Editing an antibody Fv against a Myxococcia arsenate reductase family protein

Target sequence: MTVTLYQYPKCSTCRKAANWLEQQGIAYTSVHLVEATPEAPVLQDLWSRSGLPLKKLFNTAGQSYRAGNWKDRLASTSDDDALASLASDGMLIKRPLLDVGNTVLVGFREDAYRDALTS

Starting Fv: VH: EVQLVESGGGLVQPGGSLRLSCAASGFTFSSHYIHWVRQAPGKGLEWVAYINLSWGSTSYADSVKGRFTISADTSKNTAYLQMNSLRAEDTAVYYCARDPEYYIGGSIITSLMTFAYWGQGTLVTVSS VL: DIQMTQSPSSLSASVGDRVTITCRASQSIYNSLAWYQQKPGKAPKLLIYSADNLESGVPSRFSGSRSGTDFTLTISSLQPEDFATYYCQQNRRISGTFGQGTKVEIK

Predicted starting complex, target first:
């Protein structure tokens, strides 16, 4: 199962996820969410494999979320427009995202990572 | 242009120590992994260690754990491999190597254990 | 840990021949496999990443493929500069295990 970590280097949760993966001996692929934000089709694929509501892909703790008034806007924003907004500003994207092939994990929870990556 | 230049190889007695350097240029040093990969004369390739230059995390092959230490000085764009308690089986050409940077679908992608760039190598001989 | 078994250990071929080198992983590594070329006295050179993606600057006569845990490097028409040793490498695990190598020699 190919393991891809979507991360932002200044994010402490991303560092925890990366360190955990390395301690498990997993050679992951890394994607920089902010320097080169994934395009909307990539984000749509990640979201569909997460099994979560699209709002869970938003970084609700971030300045871009507050400045864009996304707390109020999300309920009336189409999925396509929300994905386009995430693709236009990587600071809006919840991180880390872990793609393990069949599923995508949002945020870092060690128990969730262990369940997805160990037999 | 990405360049990696190893130095510090030489002849050393068993139990001795040696420090290898990998001078890097042509890329943002702190955004990558630097690896050491070795090749014993007439033999295949063996990964030795890496350092994640973004956070400083390290990893080592079992064959060198506790004896080798990888480090870096970001102000000099240089990685180091401190080799202690050297054994005859550590005799090899030591290469430094760097992870790739792929631009796919507007994204910047790398792979931790893929070696896209290599230096010329430096020979370490451990012999009485 | 993951073992990588290359075959053959060596082969002799003529310019223009189609050459196939095989690498088998001891367990599933999905597409996490790279191929390297090494000429005598030189550093290895990355040819293929993620099983079947050609590294920039590598001639199109090189290709990679996967069937389960079996991986193949193919050179469609061997050129004089292709006489070298070829290594596969798994990069699913941090051990980054290489195959033992396949030496391609002039016939």
């Amino acid at each position: 199962m190919t393991v891809t970590l979507y991360q932002y280097p200044k994010c402490s949760t991303c560092r925890k996820a990366a360190n955990w993966l390395e301690q498990q001996g997993i050679a992951y692929t890394s994607v920089h969410l902010v320097e080169a934000t994934p395009e909307a089709p990539v984000l749509q694929d990640l979201w569909s494999r997460s099994g979560l509501p699209l709002k869970k892909l938003f970084n609700t703790a971030g300045q871009s979320y507050r400045a864009g008034n996304w707390k109020d806007r999300l309920a009336s924003t189409s999925d396509d427009d929300a994905l386009a907004s995430l693709a236009s500003d990587g600071m809006l994207i919840k991180r880390p995202l872990l793609d393990v092939g069949n599923t995508v994990l949002v945020g870092f929870r060690e128990d969730a990572y262990r369940d997805a990556l160990t037999s | 242009e990405v360049q990696l230049v190893e130095s510090g190889g030489g002849l050393v007695q068993p139990g001795g120590s040696l420090r290898l350097s990998c001078a890097a240029s042509g890329f943002t040093f702190s955004s990558h992994y630097i690896h050491w990969v070795r090749q014993a004369p007439g033999k295949g390739l063996e990964w030795v260690a890496y350092i994640n230059l973004s956070w400083g995390s390290t990893s080592y092959a079992d064959s060198v754990k506790g004896r080798f230490t990888i480090s870096a000085d970001t102000s000099k764009n240089t990685a180091y491999l401190q080799m202690n308690s050297l054994r005859a089986e550590d005799t090899a050409v030591y290469y430094c190597a760097r992870d790739p940077e792929y631009y796919i679908g507007g994204s910047i992608i790398t792979s931790l254990m893929t070696f896209a760039y290599w230096g010329q190598g430096t020979l370490v001989t451990v012999s009485s | 840990d993951i073992q990588m078994t290359q075959s053959p250990s060596s082969l002799s071929a003529s310019v223009g021949d189609r050459v196939t080198i095989t690498c088998r992983a001891s367990q599933s590594i999905y597409n996490s496999l790279a191929w390297y070329q090494q000429k005598p006295g030189k550093a290895p050179k990355l040819l293929i990443y993620s099983a079947d993606n050609l590294e920039s600057g590598v001639p199109s006569r090189f290709s990679g493929s996967r069937s389960g845990t079996d991986f193949t490097l193919t050179i469609s028409s061997l050129q004089p500069e292709d006489f070298a040793t070829y290594y596969c490498q798994q990069n699913r695990r941090i051990s980054g295990t290489f195959g033992q190598g396949t030496k391609v020699e002039i016939k």

The site spans a helical face bearing Glu22, the Thr29–His32 strand and neighbouring loops. Initially, VH CDR-H3 runs along the strand, CDR-H1 and CDR-H2 gather around Glu22, and VL CDR-L3 meets the Gly25–Ala27 loop. Residues marked VH or VL belong to the binder, and all others to the target. Numbering is sequential along each chain. All structures and outcomes here are computed, not measured. Each variant is compared with the working design, the best so far.

1. What does VH S54I + S111R do? VH Ser54 (CDR-H2) has no steady contact, and VH Ser111 (CDR-H3) only grazes Tyr28 and Thr29. Prediction: binding improves, and both edits enter the working design. The isoleucine packs on Pro9, the arginine hydrogen-bonds to Thr29, and VH Asn52 gains a bond to Glu22. Added hydrophobic contact and longer polar reach could each contribute.

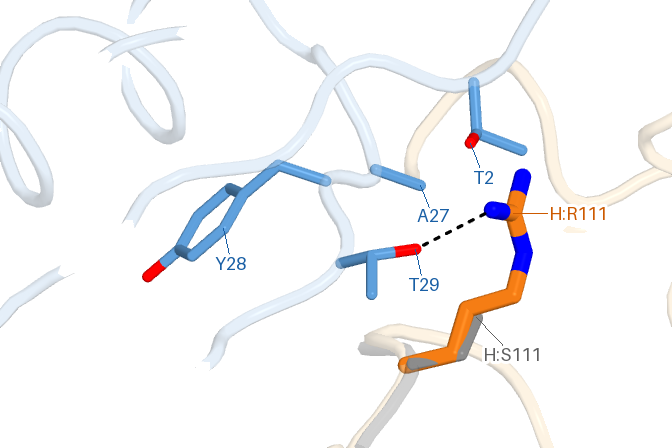
VH S111R near target Tyr28 and Thr29, with the old side chain gray, the new one orange and target residues blue. In every panel, a dashed line is a polar contact in that particular model; the description keeps to bonds found in a majority of the models.

2. How does VH I109L + L112D fare? In CDR-H3, VH Ile109 packs on Val31, while VH Leu112 rests on Ala27 and Tyr28 and pairs with the Tyr28 backbone. Prediction: the pair is strongly deleterious. No reliable pose emerges. Burying a charge in place of leucine is a plausible cause, though the edits are not separated.

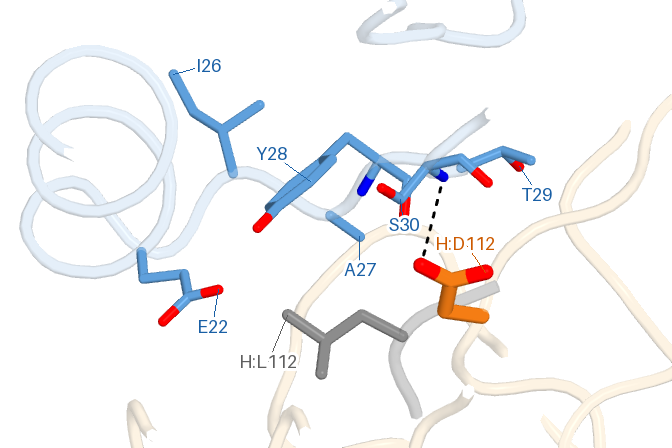
VH L112D near target Ala27, Tyr28 and Thr29.

3. What follows from VH Y50D + VL R92S? VH Tyr50 (CDR-H2) packs on Glu22 and hydrogen-bonds to it. VL Arg92 (CDR-L3) bonds to the backbones of Met1 and Ala27. Prediction: this is a far poorer binder. The model cannot place it confidently. Aspartate may repel Glu22, and serine lacks arginine's reach.

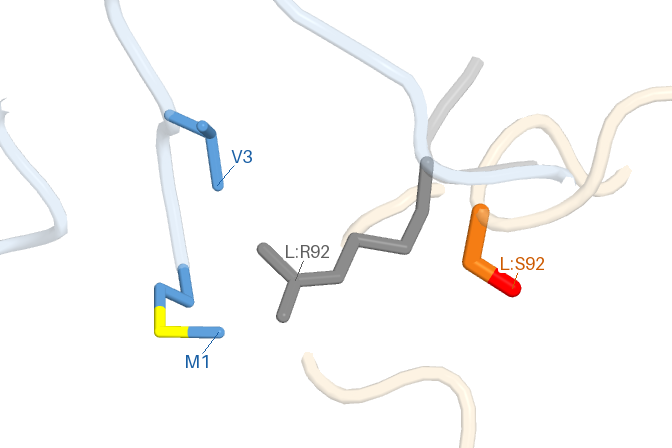
VL R92S near target Met1 and Val3.

4. What about VH Y50H + G106L? VH Tyr50 lies against Glu22, and VH Gly106 (CDR-H3) brushes Ala36, Thr37 and Glu39. Prediction: binding falls sharply. The pose is again uncertain. The smaller, more polar ring may pack poorly, or leucine may distort a loop that relies on glycine's flexibility.

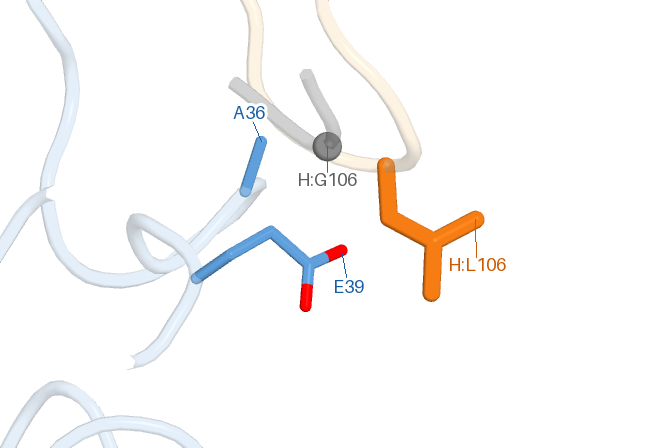
VH G106L near target Ala36 and Glu39, with the variant laid onto the earlier design's pose.

5. How does VH I108N + T110L compare? In CDR-H3, VH Ile108 packs on Glu35 and Ala36 and pairs with the His32 backbone, while VH Thr110 pairs with the Ser30 backbone. Prediction: the modelled interaction gets much weaker. Leucine keeps the Ser30 bond, but asparagine merely grazes Val31. Losing the isoleucine's contacts probably loosens the loop.

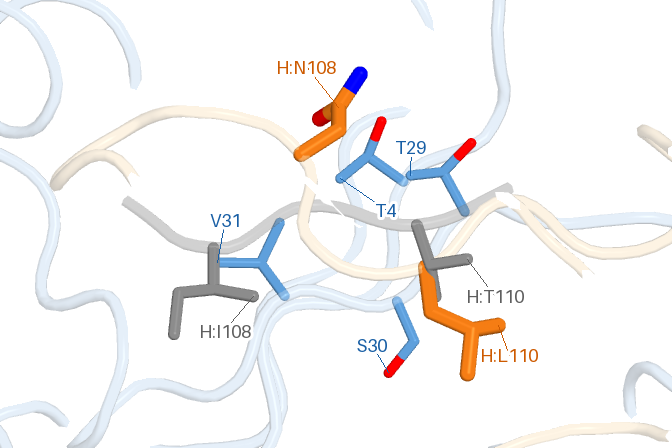
VH I108N + T110L near target Thr29, Ser30 and Val31, with the old binder laid onto the new pose.

6. What is the effect of VH I108T + VL N31V? VH Ile108 contacts His32, Glu35 and Ala36, whereas VL Asn31 (CDR-L1) scarcely reaches Thr2. Prediction: binding is greatly impaired. Valine remains just as peripheral, while threonine loses the packing and the backbone bond. Both polar replacements thus suggest that VH position 108 needs hydrophobic bulk, although neither comes alone.

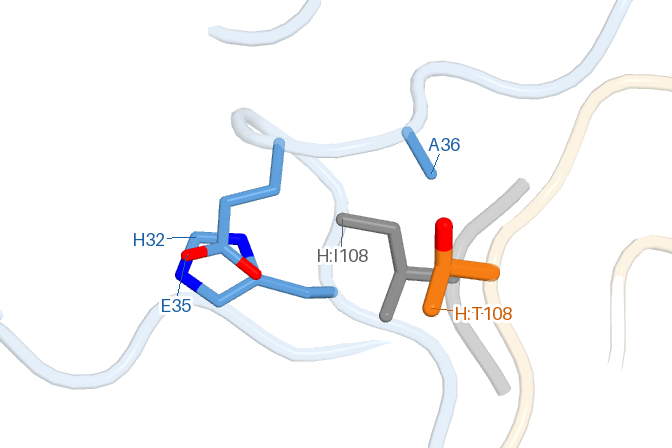
VH I108T near target His32, Glu35 and Ala36.

7. What happens with VH Y50S + I54W? VH Tyr50 contacts Glu22, and VH Ile54 sits on Pro9. Prediction: binding is reduced. Tryptophan still packs on Pro9, but serine has no lasting contact, and VH Ile108 loses its His32 bond. The missing ring beside Glu22 is a likely contributor.

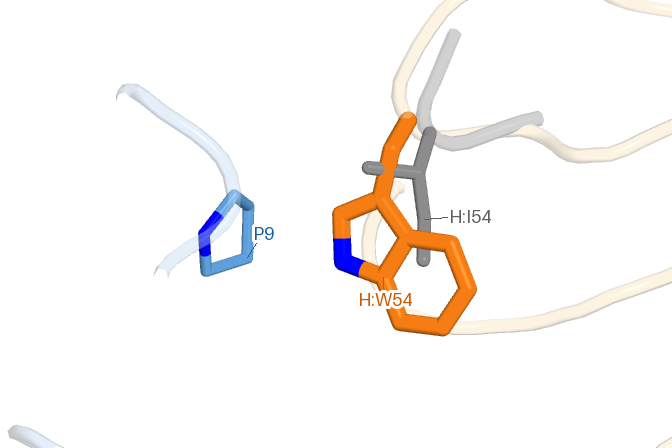
VH I54W beside target Pro9.

8. How does VH Y50F + I109A perform? VH Tyr50 offers Glu22 a ring and a hydroxyl, and VH Ile109 leans on Val31. Prediction: this is a better binder, and it becomes the working design. Phenylalanine still packs on Glu22, alanine only skims the strand, and VH Ser107 gains a bond to the Ala36 backbone. Hydrogen bonds from VH Tyr33 to Glu22, VH Ile108 to His32 and VH Arg111 to Thr29 disappear, so the contacts do not readily explain the gain. The ring at VH position 50 appears to matter more than its hydroxyl.

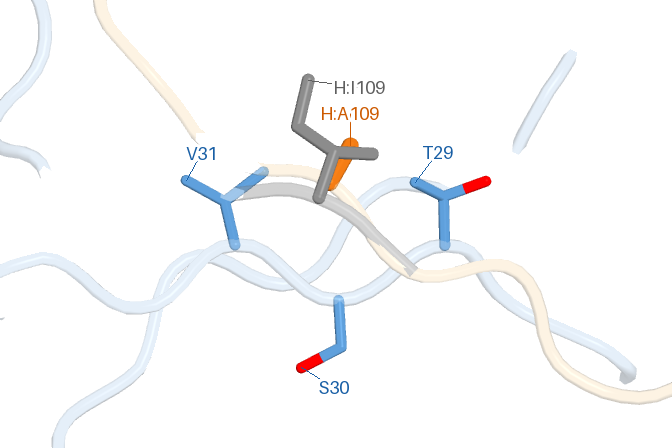
VH I109A near target Thr29, Ser30 and Val31.

9. What does VH S107F + R111K bring? In CDR-H3, VH Ser107 bonds to the Ala36 backbone, and VH Arg111 now lightly touches Thr2, Tyr28 and Thr29. Prediction: the modelled interaction gets weaker. Phenylalanine packs on Val31, Leu33 and Ala36–Pro38, lysine contacts Ala27 and Thr29, and VH Tyr33 and VH Ile108 recover bonds. However, VH Trp55 loses contacts with Gln7, Pro9 and Ala18. Extra bulk may shift the Fv, trading one patch for another.

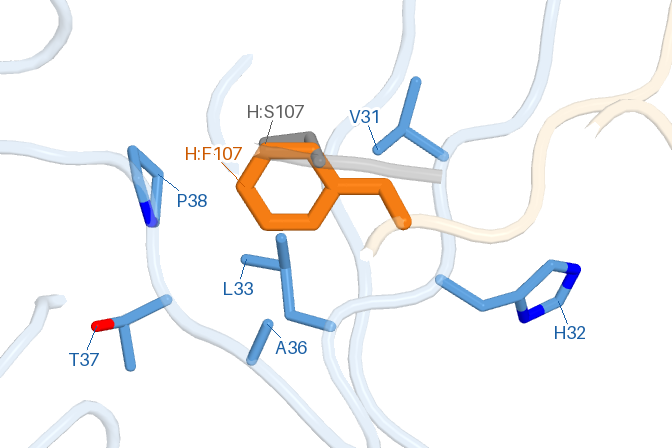
VH S107F near target Val31, Leu33, Ala36 and Pro38.

10. What does VH Y33F do alone? VH Tyr33 (CDR-H1) hydrogen-bonds to Tyr28. Prediction: the edit is beneficial and joins the working design. Phenylalanine packs on Tyr28 and Ser30, although VH Leu112 slips off Ala27. Removing the hydroxyl may let the ring settle closer without the cost of burying a polar group.

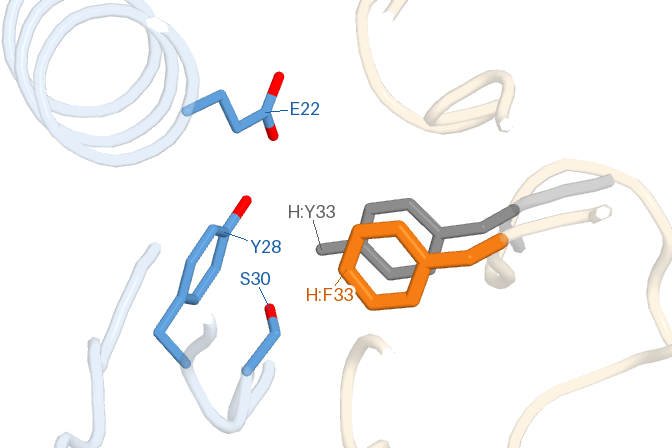
VH Y33F near target Glu22, Tyr28 and Ser30.

11. How does VH A109M + VL D52S fare? VH Ala109 skims Thr29–Val31, and VL Asp52 (CDR-L2) has no steady contact. Prediction: binding is essentially unchanged, so the working design stays. Methionine packs on Thr29 and Val31, serine remains uninvolved, and VL Arg93 loses a bond to the Gly25 backbone. Extra packing here seems to add little.

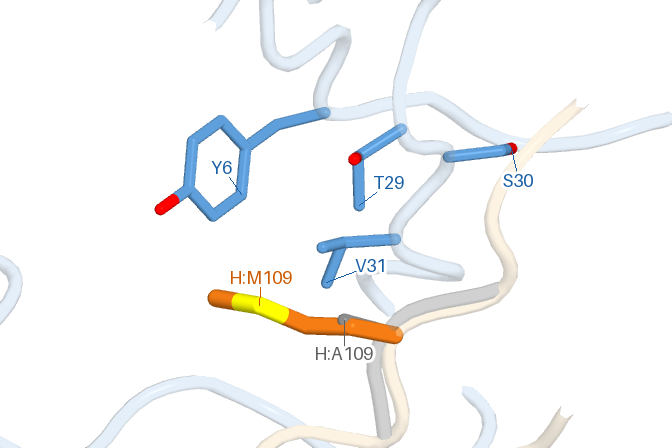
VH A109M near target Thr29, Ser30 and Val31.

12. What follows from VH W55Y + R111A? VH Trp55 (CDR-H2) packs on Gln7, Pro9, Cys14, Arg15 and Ala18 and bonds to the Pro9 backbone. VH Arg111 again bonds to Thr29. Prediction: the pair is about neutral and is not kept. Tyrosine covers much the same patch, bonding to Gln7 and the Tyr8 backbone. Alanine gives up the Thr29 bond, though VH Ile104 now packs there, and contacts with Ala36 and Glu39 are lost. Either aromatic ring seems adequate, and the arginine looks dispensable in this combination.

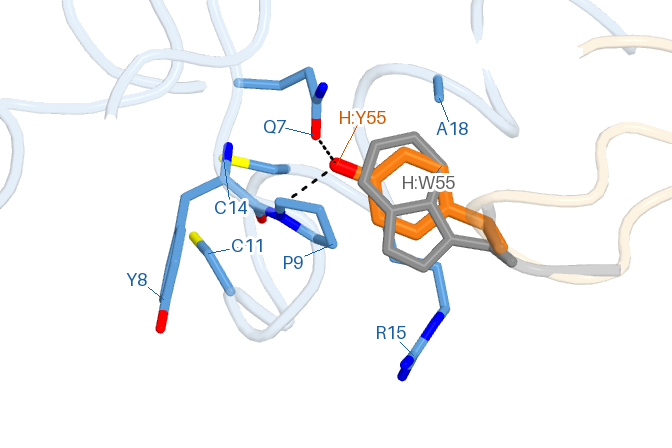
VH W55Y near target Gln7, Tyr8, Pro9, Arg15 and Ala18.

13. What about VH F33L + VL R92G? VH Phe33 packs on Tyr28 and Ser30, and VL Arg92 bonds to Met1 and Ala27. Prediction: binding stays about level, leaving the working design in place. Leucine makes no steady contact, and glycine keeps only the Ala27 backbone bond. VH Trp55 swaps its Pro9 bond for one to Tyr28, VH Thr110 loses a Ser30 bond, and VH Leu112 gains packing on Glu22 and Ala27, perhaps compensating. Tolerance of glycine suggests that VH Y50D was the larger problem in variant 3.

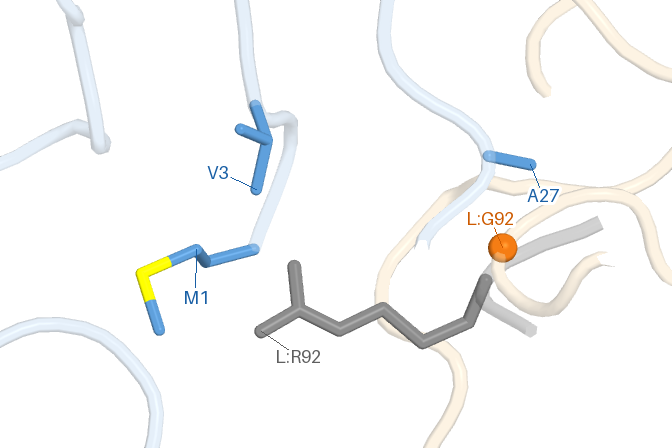
VL R92G near target Met1, Val3 and Ala27.

14. What is the effect of VH L112S? VH Leu112 packs on Tyr28 and pairs with its backbone. Prediction: the edit impairs binding. Serine keeps those contacts and adds a hydrogen bond, but VH Gly105 and VH Thr110 lose bonds to Glu39 and Ser30. Leucine's hydrophobic bulk may steady CDR-H3, which also fits the aspartate result.

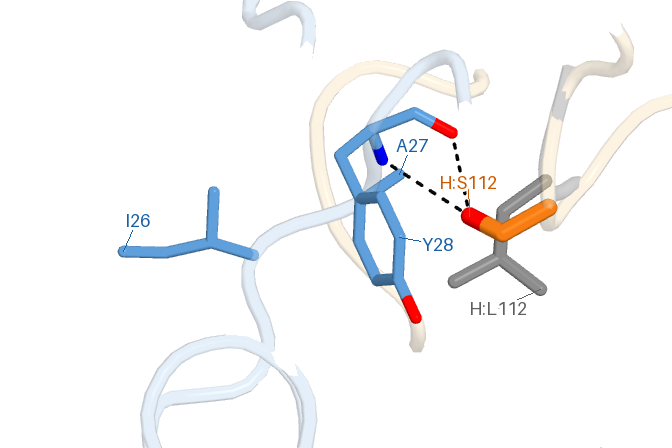
VH L112S near target Ile26, Ala27 and Tyr28.

15. How does VH N52H compare? VH Asn52 (CDR-H2) hydrogen-bonds to Glu22 and Tyr28. Prediction: binding is sharply reduced. Histidine holds neither partner, VH Phe33 leaves Tyr28, and VH Thr110 loses a Ser30 bond, although VH Leu112 regains Ala27. The compact amide probably bridges a gap that the larger ring cannot fit.

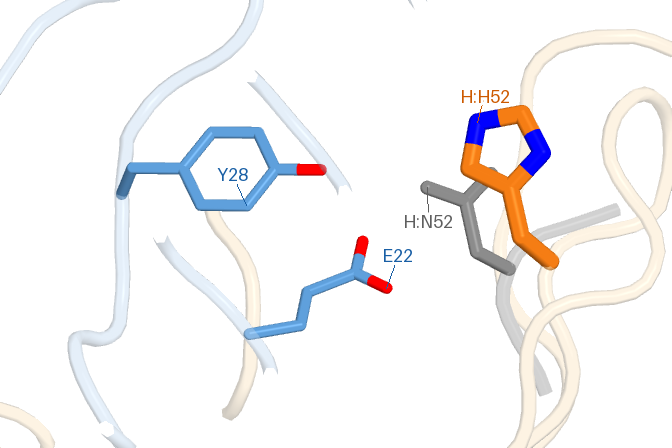
VH N52H near target Glu22 and Tyr28.

The best design overall is variant 10, carrying VH Y33F + Y50F + S54I + I109A + S111R. It has a confidently modelled interface and is a far better predicted binder than the starting Fv.

Final Fv: VH: EVQLVESGGGLVQPGGSLRLSCAASGFTFSSHFIHWVRQAPGKGLEWVAFINLIWGSTSYADSVKGRFTISADTSKNTAYLQMNSLRAEDTAVYYCARDPEYYIGGSIATRLMTFAYWGQGTLVTVSS VL: DIQMTQSPSSLSASVGDRVTITCRASQSIYNSLAWYQQKPGKAPKLLIYSADNLESGVPSRFSGSRSGTDFTLTISSLQPEDFATYYCQQNRRISGTFGQGTKVEIK

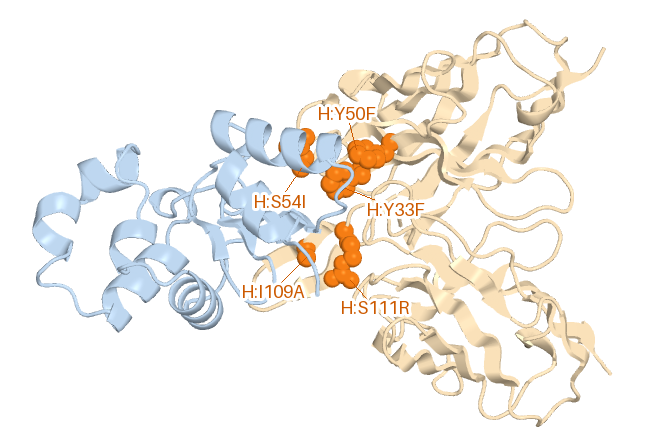
The whole final complex, with the target pale blue, the binder pale orange and side chains that differ from the start as orange spheres.

What does this target want from a binder? Around Glu22 and Tyr28, the predictions favor a small hydrogen-bonding amide at VH Asn52, flanked by nonpolar rings at VH Phe33 and VH Phe50. They favor CDR-H3 backbone pairing with Tyr28 and Ser30, supported by hydrophobic side chains at VH Leu112 and probably VH Ile108. Near Pro9, VH Ile54 adds packing, and VH position 55 accepts tryptophan or tyrosine. VL Arg93 and VL Ile94 hold the loop around Gly25 but are never varied. VH positions 109 and 111 and VL position 92 appear more tolerant, judging from paired edits.

The predictions most clearly disfavor histidine at VH position 52 and serine at VH position 112. Paired edits also caution against small polar or acidic residues at VH position 50, polar ones at VH position 108, and bulk at VH positions 106 and 107. A new contact is no guarantee of better predicted binding, because others can be lost across the interface.